# Fitting a nanobody to an archaeal DUF2551 protein

A lysine sits in a loop just past a helix of the target, a DUF2551 domain-containing protein from Euryarchaeota. It offers a binder both a charged tip for polar contacts and a hydrocarbon stem to lie against.

Target sequence: MRSPHEIKAVIEGRLRMYLSRDQTGVRHAMLKLFLKIKTLTIAKICELLNRRFKISYHSVAAMVGIIASRIGILHVMKNKEGTHSVYQIKEQYADLVAGIVGAV

Starting nanobody: EVQLVESGGGVVQPGGSLRLSCAASGFTISDYAMYWYRQAAGIERELIATILDDGTTLYVDSVKGRFTISRDNSENTMYLQMNSLRAEDTGLYYCARDNTRRPYSSYWGQGTLVTVSS

Predicted structure:
Amino acid sequence: MRSPHEIKAVIEGRLRMYLSRDQTGVRHAMLKLFLKIKTLTIAKICELLNRRFKISYHSVAAMVGIIASRIGILHVMKNKEGTHSVYQIKEQYADLVAGIVGAV
Amino acid sequence: EVQLVESGGGVVQPGGSLRLSCAASGFTISDYAMYWYRQAAGIERELIATILDDGTTLYVDSVKGRFTISRDNSENTMYLQMNSLRAEDTGLYYCARDNTRRPYSSYWGQGTLVTVSS
Repeated sequence: MRSPHEIKAVIEGRLRMYLSRDQTGVRHAMLKLFLKIKTLTIAKICELLNRRFKISYHSVAAMVGIIASRIGILHVMKNKEGTHSVYQIKEQYADLVAGIVGAV
Repeated sequence: EVQLVESGGGVVQPGGSLRLSCAASGFTISDYAMYWYRQAAGIERELIATILDDGTTLYVDSVKGRFTISRDNSENTMYLQMNSLRAEDTGLYYCARDNTRRPYSSYWGQGTLVTVSS
């Protein structure tokens, strides 16, 4: 059983590892978007990242999936039909992410 | 001054229904994304429903199909209709508004308690 602060330490380790492998800066840029815009779709993330990077919709979806499920810092919200998904940073981890992203 | 006041919580049996209200003052409710969160004892506060400024409604999987978020712009009030309530829905329910300066944070109400027990 893990306490809330033990879970936060695990998430910190996952974030640091994820960002340590960010050769292009796109992973940093993705996390910064979640700190600036509360509700994001894959399409909007793709639009914003393509201002600076060449990245496909498929690659953006894969990155968001990792951040949501493997790192564990995103809420996934859907409409009633399940045809429209949005992503939001979990508020309890936002300051942690901001500190890690700003430290680089 | 931004204020959010939740009401409508209470004790209800499993399978029952409740309607929560969030009365907003100091801003126009339709200009902002609005949220419902809940917090059970020993669990982190979780986002459960969102209504965007354009009226789009969004839910987490655990409440989708059972809960409906809505608003009445003439009353400047947001609602959460909760149907088919389960023991796991017990908790303190908060409404929240976006913080335009720090989007990852929110303005919060005081919360209203929902207890689902026999």

All structures and binding outcomes here come from computation, and none has been measured. Residues are numbered sequentially along each chain, not by an antibody scheme.

That lysine is target K38. In the starting model, the binder's CDR3 loop holds it through a salt bridge from D98 and hydrogen bonds from S106 and the backbones of P103 and S105. Nearby, binder Y104 rests on the target's helical residues L35 and A94. In CDR2, L58 lies against target K78, N79 and V86, while Y59 pairs backbone to backbone with the target strand at K78.

Each round makes substitutions in the reference, the best nanobody so far, beginning with the starting design.

## Round 1

What does L58G, which removes a CDR2 side chain, do?

Predicted binding is about the same, so the reference stays. Glycine only grazes target K78, N79 and V86, and the salt bridge from binder R102 to target D95 is among the contacts lost. However, binder T50 now meets target M77 and binder Y35 hydrogen-bonds to target T39, which may offset the losses.

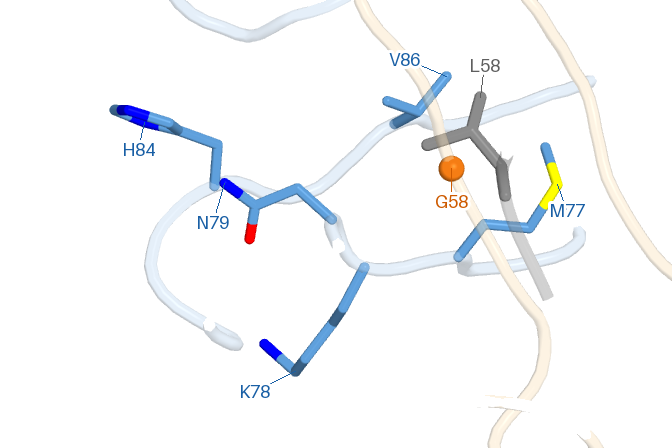
L58G beside target M77, K78, N79 and V86, with the old side chain gray, the new residue orange and target residues blue. The close-ups each come from a single predicted structure, whose polar contacts are dashed; the text counts only contacts that most of the models share.

## Round 2

How does L52T + T57A + L58A + D98I fare?

It is a far poorer predicted binder, with no reliable placement on the target. Isoleucine cannot reproduce the salt bridge from D98 to target K38, and alanine offers target V86 less surface than L58. Binder L52 and T57 have little contact to lose, but no single cause is isolated.

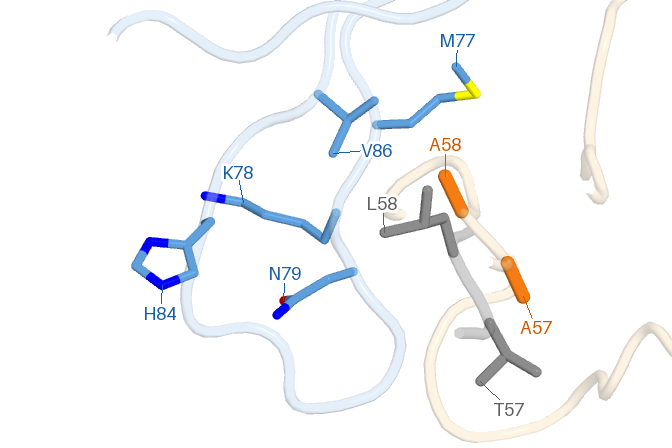
L58A and T57A near target M77, K78, N79 and V86.

## Round 3

What follows from Y59E + P103E + Y104K + S106N?

The set is predicted to weaken binding greatly, and the pose becomes uncertain. Charges replace three rings at positions that contact target K78, K36, L35 and A94. Burying charge is costly, which may contribute.

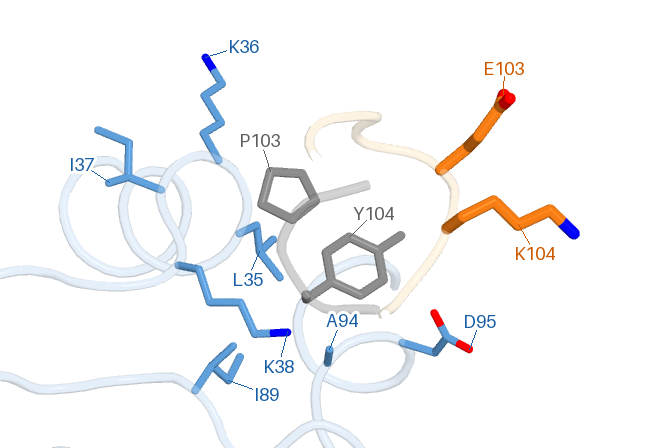
Y104K and P103E, laid onto the reference pose, near target L35, K36, K38 and A94.

## Round 4

Does N99D, which adds a negative charge to CDR3, matter?

The variant is predicted to bind more weakly and cannot be placed with confidence. Binder N99 has no steady target partner, so the contacts do not explain this result.

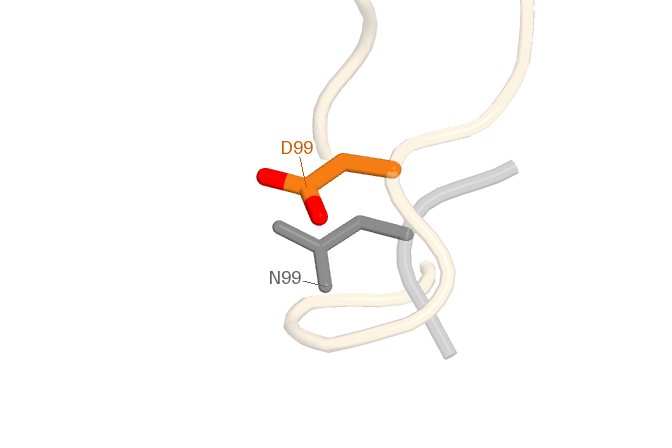
N99D, with no target residue close enough to draw.

## Round 5

What happens when Y104N trades a ring for a small amide?

Predicted binding is essentially unchanged, and the substitution is not kept. Asparagine still touches target A94 and replaces tyrosine's packing against target L35 with a hydrogen bond to that residue's backbone. The exchange appears roughly even.

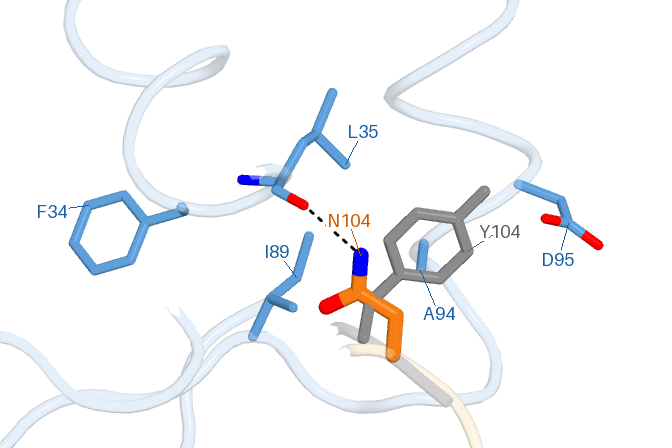
Y104N beside target L35, I89 and A94.

## Round 6

What does P103E do alone?

It is predicted to weaken binding sharply, leaving no dependable pose. In the reference, proline leans on target K36 and its backbone bonds to target K38. Glutamate might seem suited to two lysines, but proline also restricts the backbone and may hold this version of CDR3 in shape.

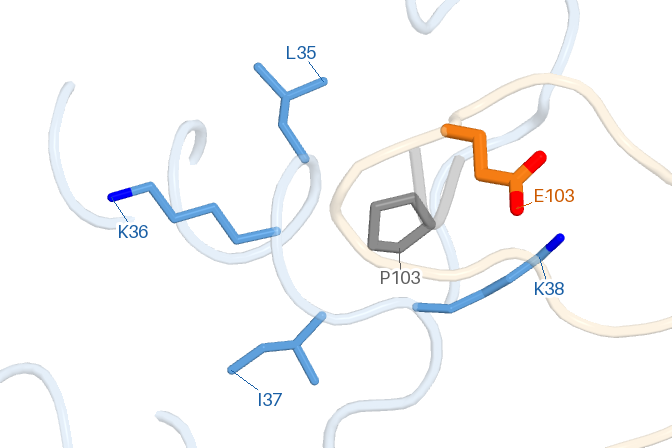
P103E, laid onto the reference pose, beside target L35, K36, I37 and K38.

## Round 7

How does CDR2 respond to Y59Q?

The result is a much poorer predicted binder whose position is unresolved. Y59 bonds to target K78 through backbone atoms, which glutamine also has. The loss therefore suggests a role for the ring itself, perhaps in supporting the paired strand.

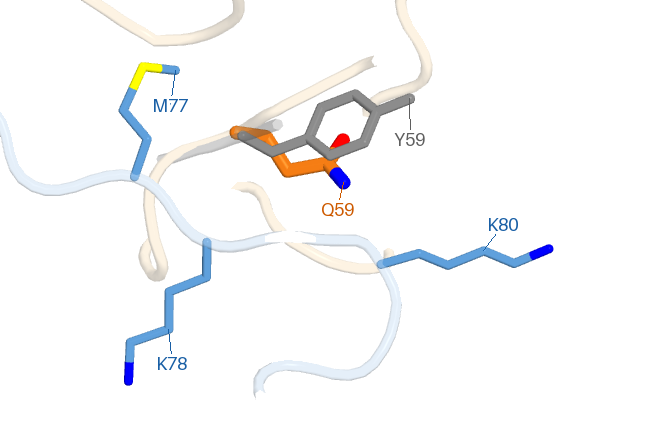
Y59Q near target M77, K78 and K80.

## Round 8

What comes of enlarging a CDR2 side chain with L58Y?

This nanobody is predicted to bind more weakly, and no trustworthy pose emerges. Leucine fits against target K78, N79 and V86. A bulkier, rigid ring may be hard to accommodate so close to the backbone pairing.

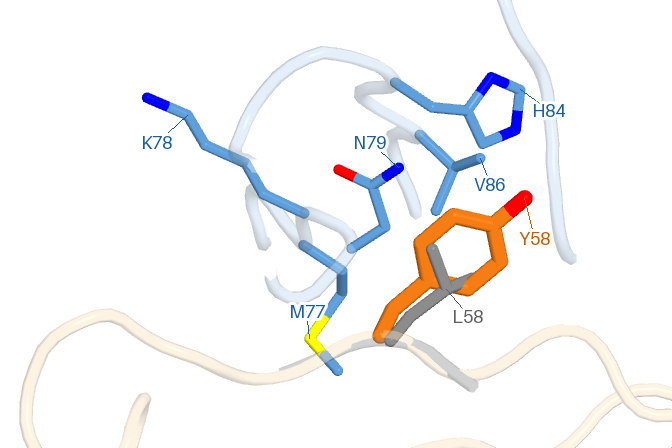
L58Y, laid onto the reference pose, near target K78, N79 and V86.

## Round 9

What is the effect of D31F + T57S + P103Y + S106L?

Together they are predicted to weaken binding greatly, with no settled arrangement of the complex. Binder D31 and T57 have little target contact. Losing the proline beside target K36 and the serine hydroxyl beside target K38 seems a likelier cause, though the effects cannot be separated.

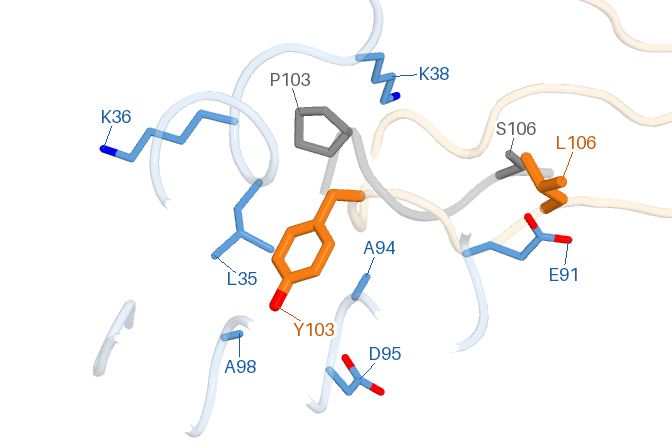
P103Y and S106L near target L35, K36, K38 and E91.

## Round 10

How does CDR3 respond to D98N + N99D + Y104W + S106Y?

The variant is predicted to bind more tightly and becomes the reference, carrying all four substitutions forward. W104 keeps target L35 and A94 and also reaches I89. Y106 hydrogen-bonds to target K38, as serine does, and additionally lies against it. Binder Y37 gains a hydrogen bond to target E91.

N98 gives up the salt bridge to target K38, and D99, unfavorable alone in round 4, has no steady partner. The added aromatic surface plausibly outweighs the losses, but this round cannot assign credit.

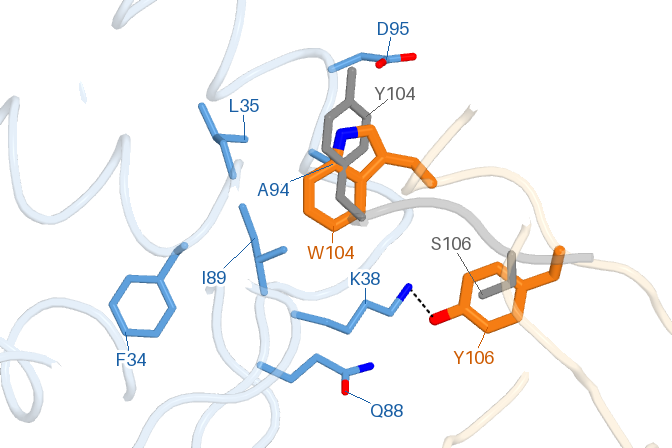
Y104W and S106Y among target L35, K38, I89 and A94.

## Round 11

What does W104N do to the new reference?

It makes a poorer predicted binder. Asparagine retains target A94 but loses L35 and I89. Since asparagine and tyrosine are comparable in round 5, tryptophan's larger ring system seems to supply hydrophobic contact that neither can.

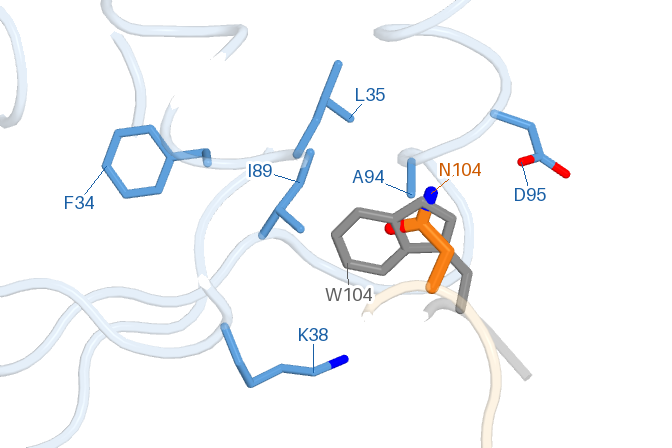
W104N beside target L35, I89 and A94.

## Round 12

Where does Y35K + L58I + Y59D + Y106L lead?

The nanobody is predicted to bind far more weakly, and its placement is unreliable. The set removes the Y59 ring from beside target K80 and the Y106 ring and hydroxyl from beside target K38. It also puts a positive charge near that same lysine. Any of these could contribute.

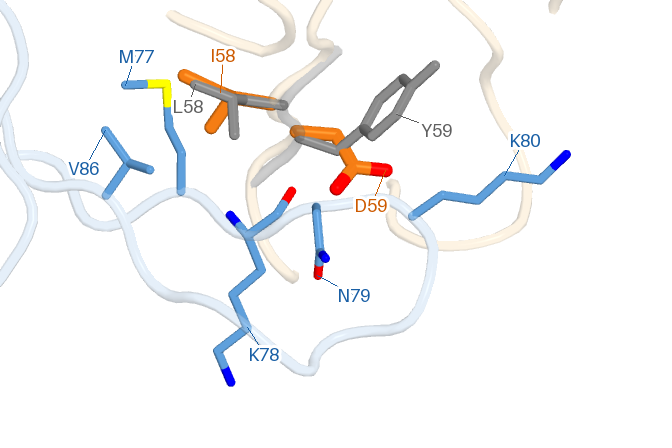
L58I and Y59D, laid onto the reference pose, near target M77, K78, K80 and V86.

## Round 13

How does Y35P + N98D + P103E + Y106I compare?

It is a poorer predicted binder. D98 restores the salt bridge to target K38, but I106 loses tyrosine's hold on that lysine and touches target E91 instead. E103 keeps the backbone bond to target K38, so that bond does not require proline. The recovered charge pair apparently cannot make up for the other changes.

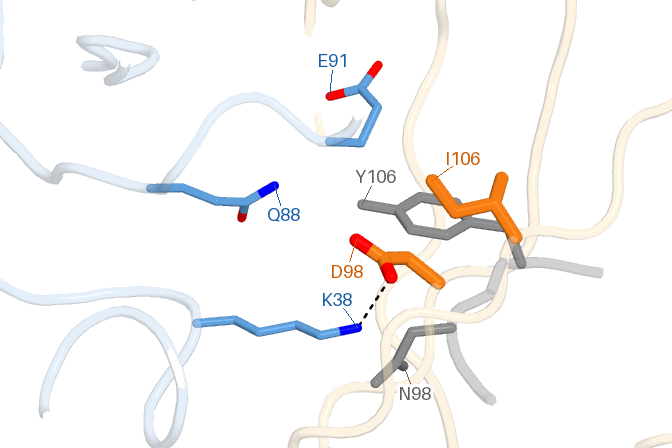
Y106I and N98D near target K38, Q88 and E91.

## Round 14

What happens when Y59D places an acid near two target lysines?

The substitution is predicted to weaken binding severely. The backbone bond to target K78 survives, but packing against target K80 disappears. As with glutamine in round 7, a polar side chain seems unable to replace the ring, even with a complementary charge.

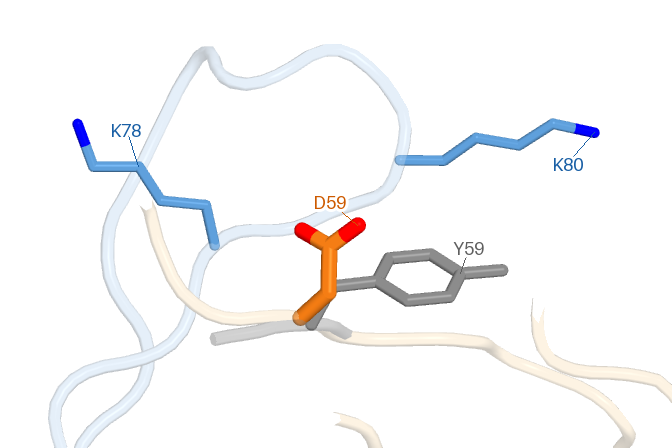
Y59D beside target K78 and K80.

## Round 15

What does W104R, a long cation in place of an aromatic, change?

The variant is predicted to bind more weakly. Arginine forms a salt bridge with target D95 and still touches A94, but leaves target L35 and I89. Covering those hydrophobic side chains appears to be worth more than the new charge pair.

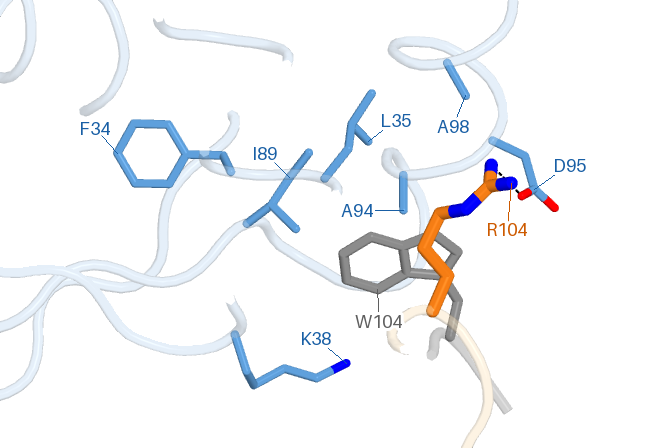
W104R among target L35, I89, A94 and D95.

## Round 16

What results from L52D + Y59F + P103R + Y106F?

This combination is predicted to weaken binding. F59 keeps the backbone pairing but loses target K80, while F106 leaves target K38 for E91. R103 bonds to the backbone of target L35, replacing proline's bond to K38. Both tyrosine hydroxyls may matter, although neither is tested alone.

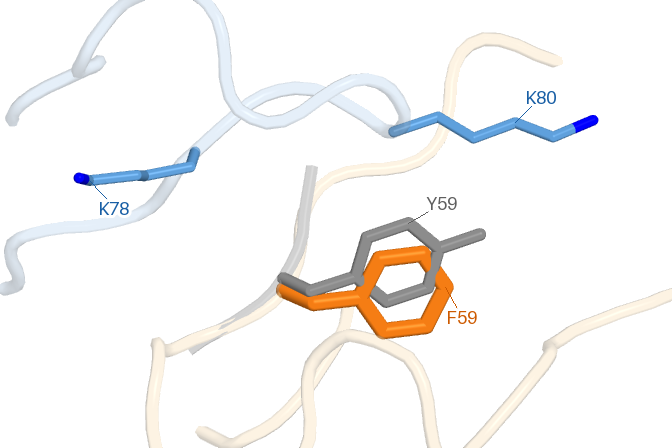
Y59F beside target K78 and K80.

## Round 17

How does L58G fare with the altered CDR3?

It is predicted to strengthen binding and is carried into a new reference. Glycine gives up leucine's packing on target M77 and V86. As in round 1, binder T50 settles against target M77 and binder Y35 bonds to target T39, while some framework contacts are lost.

Removing the side chain may let the nanobody seat differently. The contacts do not fully explain why the effect differs from round 1, but the surrounding sequence evidently matters.

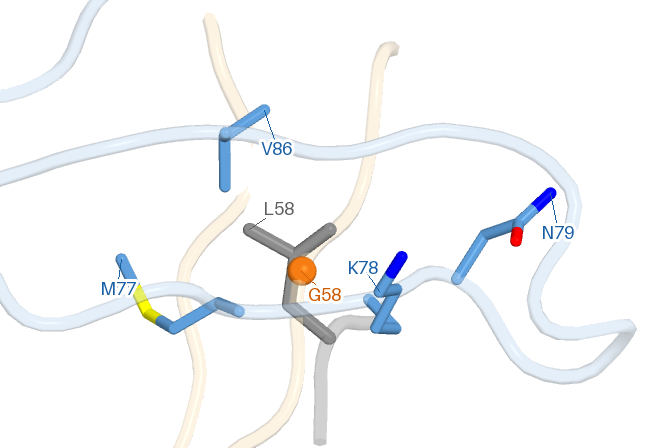
L58G beside target M77, K78, N79 and V86.

## Round 18

What about T57A + N98D + W104Y + Y106S, which restores three starting residues?

It gives a far poorer predicted binder. In the current reference, W104 spans target L35, K38, Q88, I89, E91 and A94, whereas tyrosine reaches only E91 and A94. S106 loses the packing on target K38 and a hydrogen bond to target Q88. D98 regains its salt bridge but drops asparagine's bond to the backbone of target I37. Binder position 57 stays marginal, so the CDR3 changes are the likelier cause.

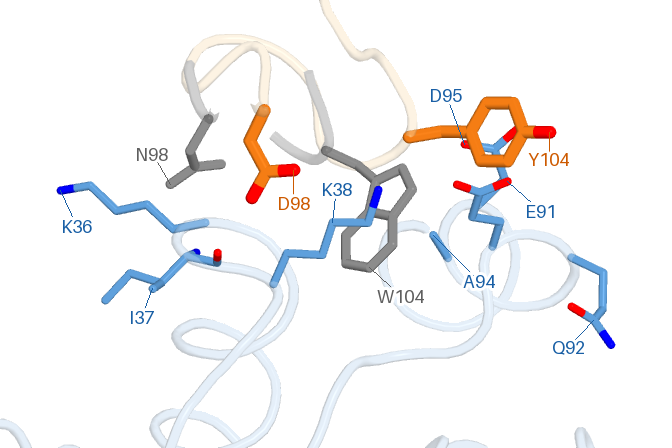
W104Y and N98D near target I37, K38, E91 and A94.

## Round 19

What does I29F + T57A + G58A + Y106S do?

The variant is predicted to bind much more weakly. A58 adds contact with target M77, K78 and V86, and S106 hydrogen-bonds to target K38 and E91. However, the ring against target K38 is gone, and binder N98 loses its bonds to target I37 and K38. Binder positions 29 and 57 make little or no contact, which points tentatively to 58 and 106.

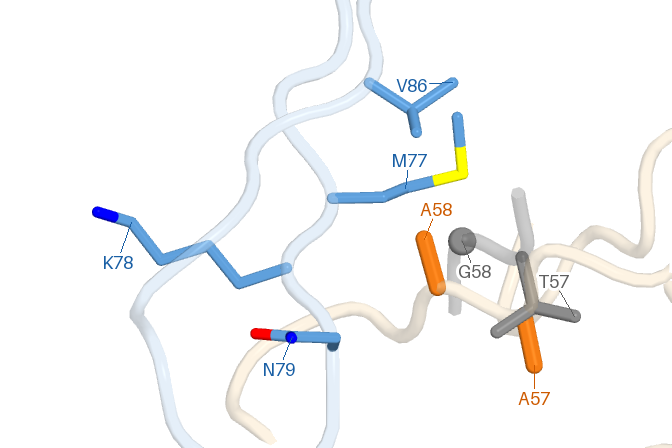
G58A and T57A near target M77, K78, N79 and V86.

## The resulting design

The best design is the reference from round 17, carrying L58G + D98N + N99D + Y104W + S106Y. It is predicted to bind far more tightly than the starting nanobody, and its interface is modelled with confidence.

Final sequence: EVQLVESGGGVVQPGGSLRLSCAASGFTISDYAMYWYRQAAGIERELIATILDDGTTGYVDSVKGRFTISRDNSENTMYLQMNSLRAEDTGLYYCARNDTRRPWSYYWGQGTLVTVSS

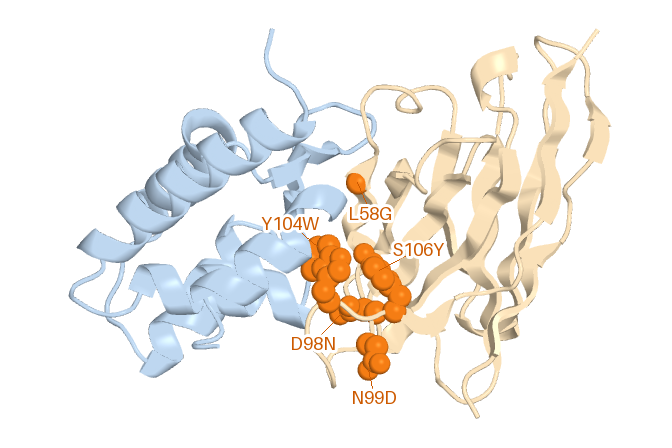
The final complex, with the target pale blue, the binder pale orange and side chains that differ from the start as orange spheres.

## What this target wants

At the helical patch, the predictions favor a large aromatic at binder position 104. Tryptophan covers target L35, I89 and A94 and hydrogen-bonds to target E91 and the L35 backbone. Replacing it with asparagine or arginine weakens predicted binding.

Around target K38, they favor packing combined with hydrogen bonds, supplied by binder Y106, N98 and the S105 backbone. A salt bridge appears dispensable, although positions 98 and 106 only ever change in groups. Binder D99 is carried along with no evidence of a benefit of its own.

Along the target strand, they favor tyrosine at binder position 59, pairing with the backbone of target K78 and resting against N79 and K80. With the final CDR3, glycine is preferred at 58, while binder T50 meets target M77 and binder Y35 meets target T39.

The predictions argue against glutamine or aspartate at binder position 59, a bulky ring at 58, and replacing proline at 103. They also caution against adding an acid simply because a target lysine is close, since shape and packing appear to count for more here than matching charges.